# Recognizing a DUF3168 domain with a nanobody

The site on this DUF3168 domain-containing protein from Sphingomonadaceae combines a short helix, a strand and neighboring loops. Its nonpolar patches lie among charged side chains and exposed peptide groups, so a binder must cover the first while replacing the water that satisfies the rest. Every structure and binding effect described here is computed, and none is measured.

Target sequence: MARARHREIRRAALAELKADAPLLAIIPADSIFPQTVPANPAWPLVKTGVLSAVTPVRGACINGAESIFAVHGFTSGVRQGSQLIETAEDHASRIGDAIAVALDGKRLPLEGGGTVRIRWTGAQLLQDAQEAGGYHTVQNFRVRHLS

Starting nanobody: QVQLVESGGGLVQAGGSLRLSCAASGNIANFPYRGWYRQTPGSQRELVATINIKESSGAGNTNYVDSVKGRFTISGDNAKNTVYLQMSSLKPEDTAVYYCNLRVPYGRGKASYEYWGQGTQVTVSS

Backbone model:
């Protein structure tokens, strides 16, 4: 029976992000969230988006699915005292690159067995219209499992 | 404003040990996110270890780059305003300038704060 397995995929991806040393050099693990973040969260932060656009993957011994998945980062830059030492744009770029490297090409075990394969498909860097000086990176992925 | 001063570096034989210290001018209890980074000439500064002491449960949450896991230990002493890196089983590839770092994530839409020391040289001879 076909199934998207989104709960297992979301949990595997979140765990991988929270364990990635290069990403954690930039963002603390407790600032990496699932889609729902606490009210008034501290910046910088990373959050996972929803999995969507499910497409069945079918074959003789294959009964899997493919979905689209995004990971978001938010920052207003970095200060040391009164000095801005990294702009929001540069900081968001570093966060985005670290997210992409953390997940691209990964083959992660799923709780119910098998694996999910993750492929980076693109990125956006957006200026935040509501938070003056804030930047938002979006890292897009395609996720596929064969069972 | 916080100033950080690293110490404890130097020349050591492979297989040896060093303890790096990072003295802070301010109260480090206000900085739950603490770390050690290293850099060789021509490379970007890389993570060595971080500790998150957001919960007052003792050791806190630690993270290590794979190349030092099991050999290095990050710790702190709030009473002495000091962060430590205990380094053992040192290898020539650990040769670098080591930097201490304190970080404070800040409210929604606000820039975070980071404070860096000037660094201390560690040289591991073969």

Numbering is sequential along each chain, without an antibody scheme. The binder's framework meets the helix around target Ala21 and Ala25, while its CDR3 loop reaches target Trp43 and runs along the strand at Arg79.

## 1. Serine 112 to alanine

Introduced into the binder, serine 112 to alanine improves the predicted affinity. Both residues pair through their backbone with target Gly77 and Arg79, so the contacts do not explain the gain; perhaps an unpartnered hydroxyl is costly to strip of water. This mutant becomes the working design.

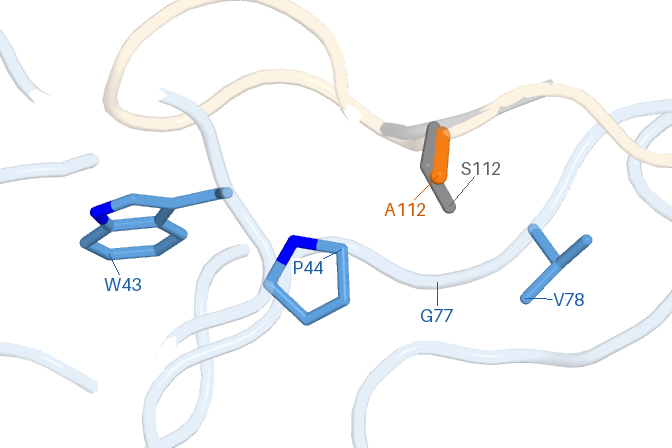
Serine 112 to alanine near target Trp43, Pro44, Gly77 and Val78, with the old side chain gray, the new one orange and target residues blue. These views use one predicted model apiece and draw its polar contacts as dashes; the text counts only contacts that most of the models share.

## 2. Alanine 112 to leucine

Given alanine 112 to leucine, the model expects greatly diminished binding. Alanine's backbone pairs with target Gly77 and Arg79, but the mutant cannot be placed reliably, leaving the cause unknown. Ala112 stays.

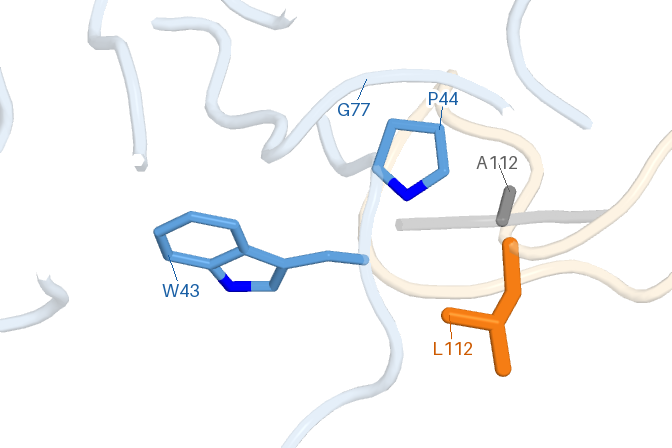
Alanine 112 to leucine, overlaid on the earlier pose near target Trp43, Pro44 and Gly77.

## 3. Alanine 111 to proline

In our computational screen, alanine 111 to proline is predicted to weaken binding sharply. Alanine rests against target Gly77, Val78 and Arg79. No dependable complex emerges to show how proline would sit, and the mutation is dropped.

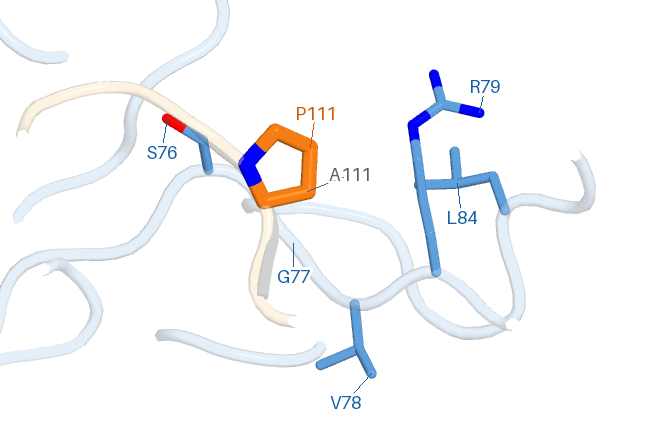
Alanine 111 to proline beside target Ser76, Gly77, Val78, Arg79 and Leu84.

## 4. Tyrosine 106 to tryptophan

Were the binder to take on tyrosine 106 to tryptophan, a large loss of binding would be expected. Tyr106, in CDR3, forms a main-chain hydrogen bond with target Trp43. Tryptophan could do the same in principle, yet the mutant's placement is uncertain. Tyrosine is retained.

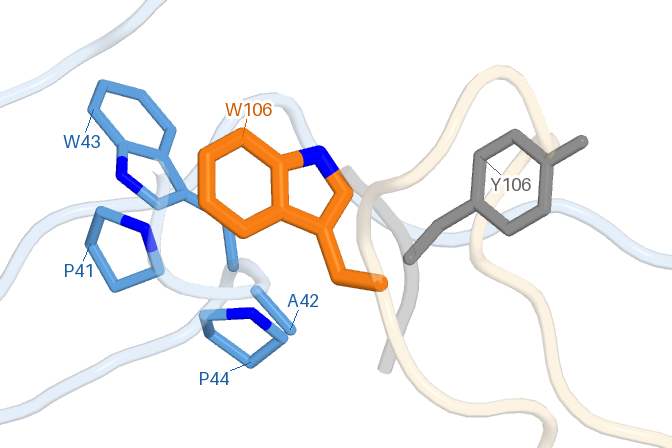
Tyrosine 106 to tryptophan, overlaid on the earlier pose near target Pro41, Ala42, Trp43 and Pro44.

## 5. Glycine 109 to phenylalanine

The glycine 109 to phenylalanine mutant behaves in the model as a severely compromised binder. Glycine's backbone hydrogen-bonds to target Ser76, whereas the mutant finds no convincing arrangement. The loop may need a conformation that glycine adopts most easily, and Gly109 remains.

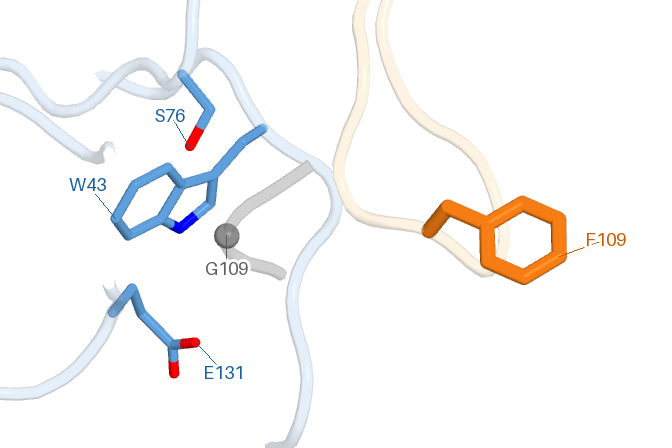
Glycine 109 to phenylalanine, overlaid on the earlier pose near target Trp43, Ser76 and Glu131.

## 6. Lysine 110 to glutamate

With lysine 110 to glutamate, the binder's predicted hold loosens greatly. Lysine only grazes target Trp43 and Ser76, which hardly explains why the modelled complex becomes unreliable. Charge reversal may be unwelcome near target Asp128 and Glu131. Lysine is kept.

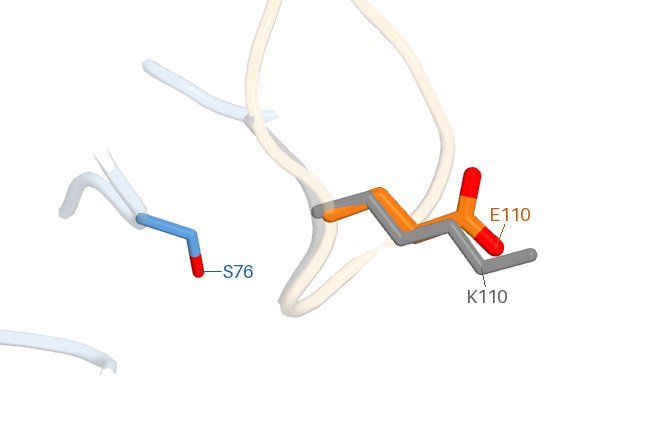
Lysine 110 to glutamate beside target Ser76.

## 7. Arginine 103 to methionine

Introduced into CDR3, arginine 103 to methionine badly compromises the predicted affinity. Arginine hydrogen-bonds to the backbone of target Leu24, Ala25 and Ile26, where the end of a helix exposes carbonyl oxygens. Methionine's side chain cannot donate such bonds, plausibly explaining why no trustworthy complex results. Arg103 stays.

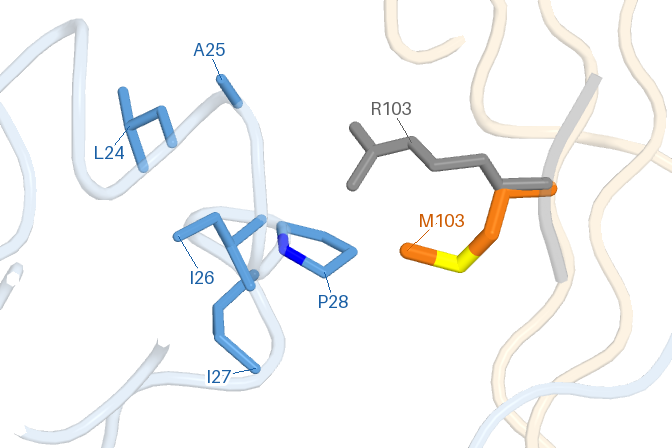
Arginine 103 to methionine beside target Leu24, Ala25, Ile26, Ile27 and Pro28.

## 8. Tyrosine 106 to leucine

Given tyrosine 106 to leucine, the model expects much weaker binding. The backbone link to target Trp43 gives way to an uncertain placement. Since larger and smaller replacements both fare poorly, tyrosine's particular shape may support the loop, and it is retained.

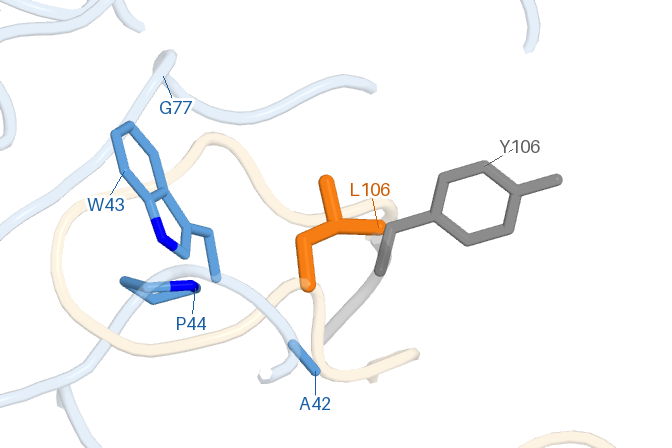
Tyrosine 106 to leucine, overlaid on the earlier pose near target Ala42, Trp43, Pro44 and Gly77.

## 9. Glutamate 114 to tyrosine

In the screen, glutamate 114 to tyrosine is predicted to weaken binding greatly. Glutamate lies against target Val78 and pairs with the backbone of Arg79. The mutant yields no credible structure, so added bulk and lost charge cannot be told apart as causes. Glu114 remains.

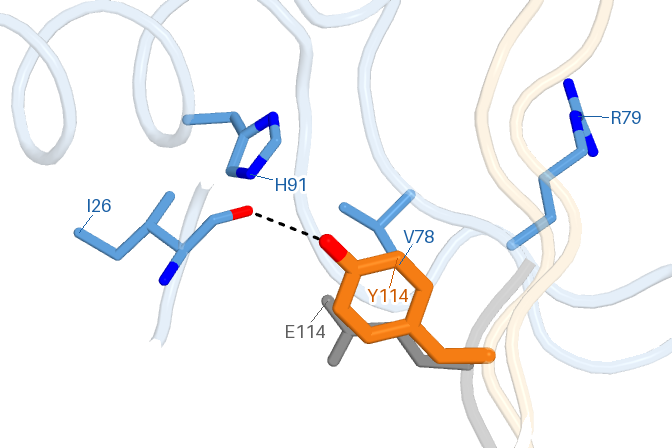
Glutamate 114 to tyrosine near target Ile26, Val78, Arg79 and His91.

## 10. Glycine 109 to serine

Were the binder to take on glycine 109 to serine, the predicted result would be a large loss of binding. Again the mutant cannot be positioned with confidence, leaving the bond to target Ser76 in doubt. That even serine fares poorly suggests a need for glycine's backbone freedom, and glycine stays.

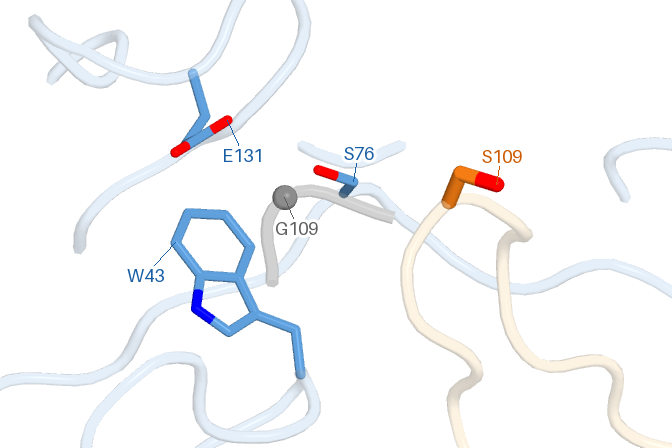
Glycine 109 to serine, overlaid on the earlier pose near target Trp43, Ser76 and Glu131.

## 11. Tyrosine 113 to glutamate

The tyrosine 113 to glutamate mutant behaves in the model as a greatly improved binder. Glutamate keeps tyrosine's contact with target Arg79 and adds a hydrogen bond to the backbone of Gly81. Its negative charge may also suit the nearby arginine, although no salt bridge appears.

The wider interface shifts too. Binder Gln1 now touches and hydrogen-bonds to target Gln80, and binder Glu46 meets Ala21. Binder Tyr33 loses its hydrogen bond to Asp30, while Leu47 and Asn63 leave target Ala25 and Leu24, respectively. The gain may therefore reflect a resettling of the whole nanobody. This mutant becomes the working design.

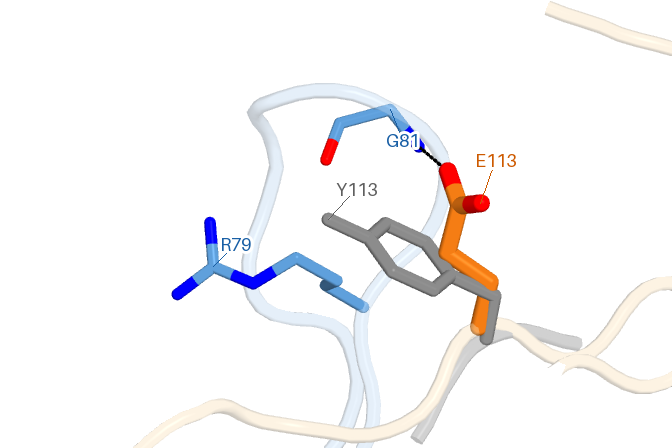
Tyrosine 113 to glutamate beside target Arg79 and Gly81.

## 12. Arginine 108 to glycine

With arginine 108 to glycine, the predicted hold loosens drastically. Arginine lies against target Trp43 and forms a salt bridge with Asp128. Glycine offers neither surface nor charge, a likely reason that the complex becomes ill defined. Arg108 is kept.

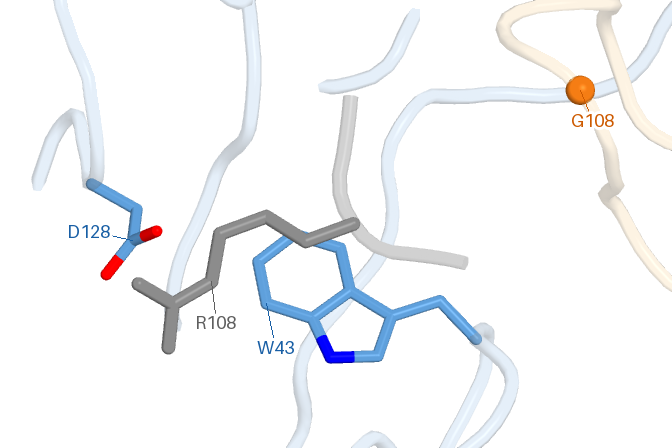
Arginine 108 to glycine, overlaid on the earlier pose near target Trp43 and Asp128.

## 13. Proline 105 to alanine

Introduced into the binder, proline 105 to alanine roughly conserves the predicted affinity. Proline sits against target Ala42, while alanine only brushes Ala42 and Trp43. The ring apparently contributes little, but without a gain the mutation is not adopted.

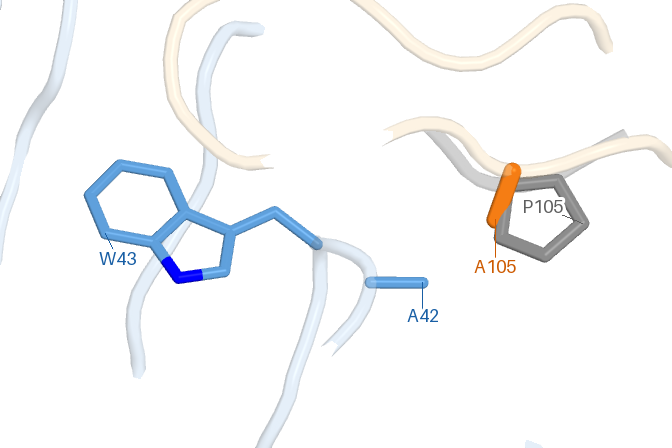
Proline 105 to alanine beside target Ala42 and Trp43.

## 14. Alanine 111 to proline, with Glu113 present

Given alanine 111 to proline, the model now expects essentially unaltered binding. Proline extends alanine's contacts with target Gly77, Val78 and Arg79 to Ser76 and Leu84. Its backbone hydrogen-bonds to Arg79, as does binder Tyr106. These additions bring no net benefit, so Ala111 stays. The contrast with mutant 3 suggests that the complex containing Glu113 tolerates change better.

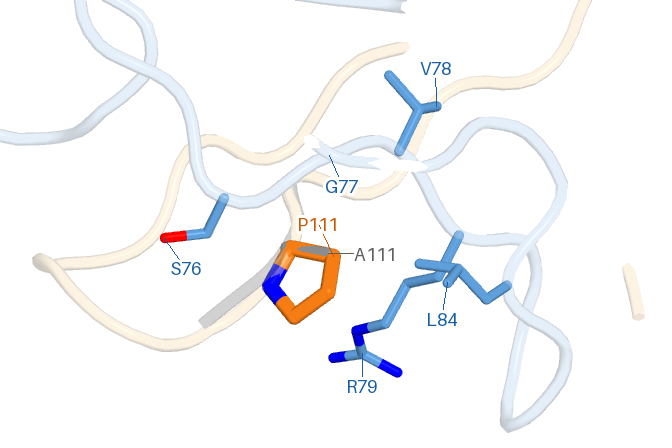
Alanine 111 to proline beside target Ser76, Gly77, Val78, Arg79 and Leu84.

## 15. Proline 105 to asparagine

In the screen, proline 105 to asparagine is predicted to leave binding about the same. Contact moves from target Ala42 to Trp43 and Pro44, while binder Glu114 leaves target Val78. The position seems to accept small residues, polar or not. Proline remains.

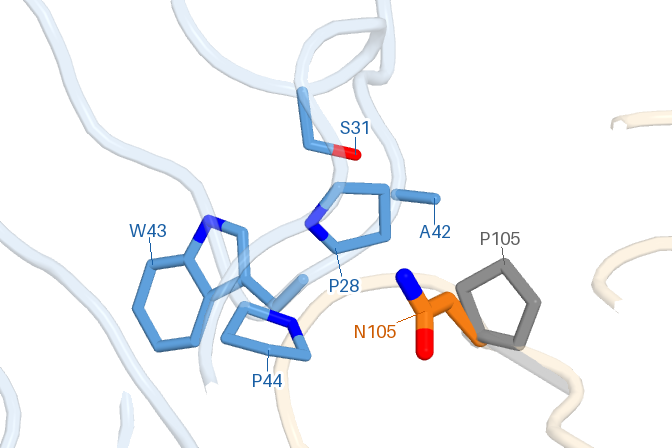
Proline 105 to asparagine near target Pro28, Ser31, Ala42, Trp43 and Pro44.

## 16. Alanine 112 to leucine, with Glu113 present

Were the binder now to take on alanine 112 to leucine, the predicted result would be improved binding. Leucine preserves the backbone pairing with target Gly77 and Arg79 and reaches Pro44. This nonpolar contact may outweigh the loss of binder Arg103's bond to Ile26 and Glu114's contact with Val78. Mutant 2 differs only in having Tyr113, so leucine's benefit evidently depends on its neighbor. Leu112 enters the working design.

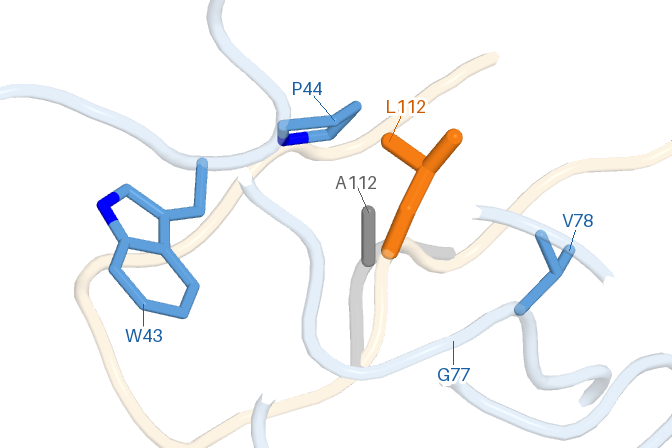
Alanine 112 to leucine near target Trp43, Pro44, Gly77 and Val78.

## 17. Arginine 103 to glycine

The arginine 103 to glycine mutant behaves in the model as a far poorer binder. Arginine still hydrogen-bonds to the backbone of target Ala25, and without it no reliable complex emerges. As with methionine, the missing donor is a plausible cause. Arg103 stays.

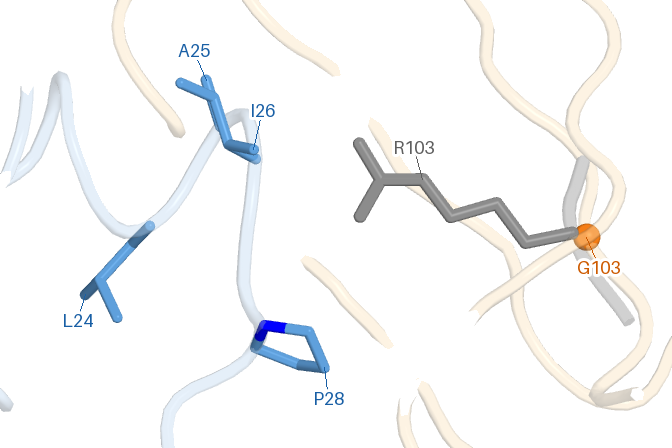
Arginine 103 to glycine, overlaid on the earlier pose near target Leu24, Ala25, Ile26 and Pro28.

## What the site asks of a binder

The best design is mutant 16, which differs from the start by serine 112 to leucine and tyrosine 113 to glutamate. It is predicted to bind far better, with a confidently modelled interface.

Final nanobody: QVQLVESGGGLVQAGGSLRLSCAASGNIANFPYRGWYRQTPGSQRELVATINIKESSGAGNTNYVDSVKGRFTISGDNAKNTVYLQMSSLKPEDTAVYYCNLRVPYGRGKALEEYWGQGTQVTVSS

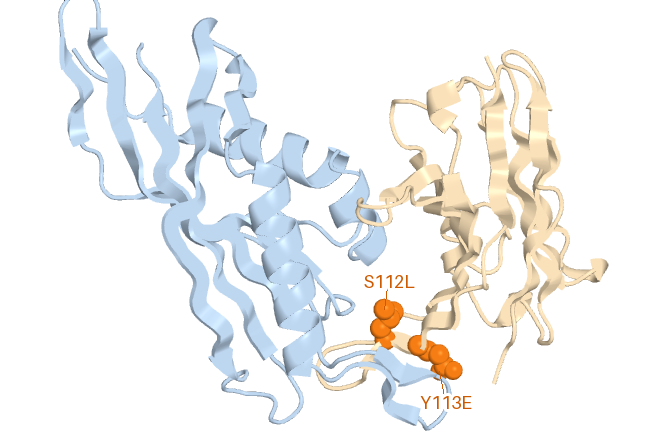
The final complex, with the target pale blue, the binder pale orange and side chains that differ from the start as orange spheres.

The predictions favor a CDR3 whose backbone pairs with target Gly77 and Arg79 through positions 112 and 114. Position 113 prefers glutamate, which reaches the backbone of target Gly81. With that in place, position 112 benefits from a nonpolar side chain long enough to touch target Pro44. Arginine is favored at 103, for hydrogen bonding to the helix end, and at 108, for meeting target Trp43 and Asp128. Binder positions 105 and 111 tolerate the small replacements tried alongside Glu113. The framework contacts with the helix remain untested.

The predictions argue against removing either arginine, giving Gly109 a side chain, reversing the charge of Lys110, or replacing Tyr106 or Glu114. The warnings for 106, 109, 110 and 114 are less certain, because they come only from designs with Tyr113, a setting in which two other mutations fare very poorly yet prove neutral or helpful once Glu113 is present.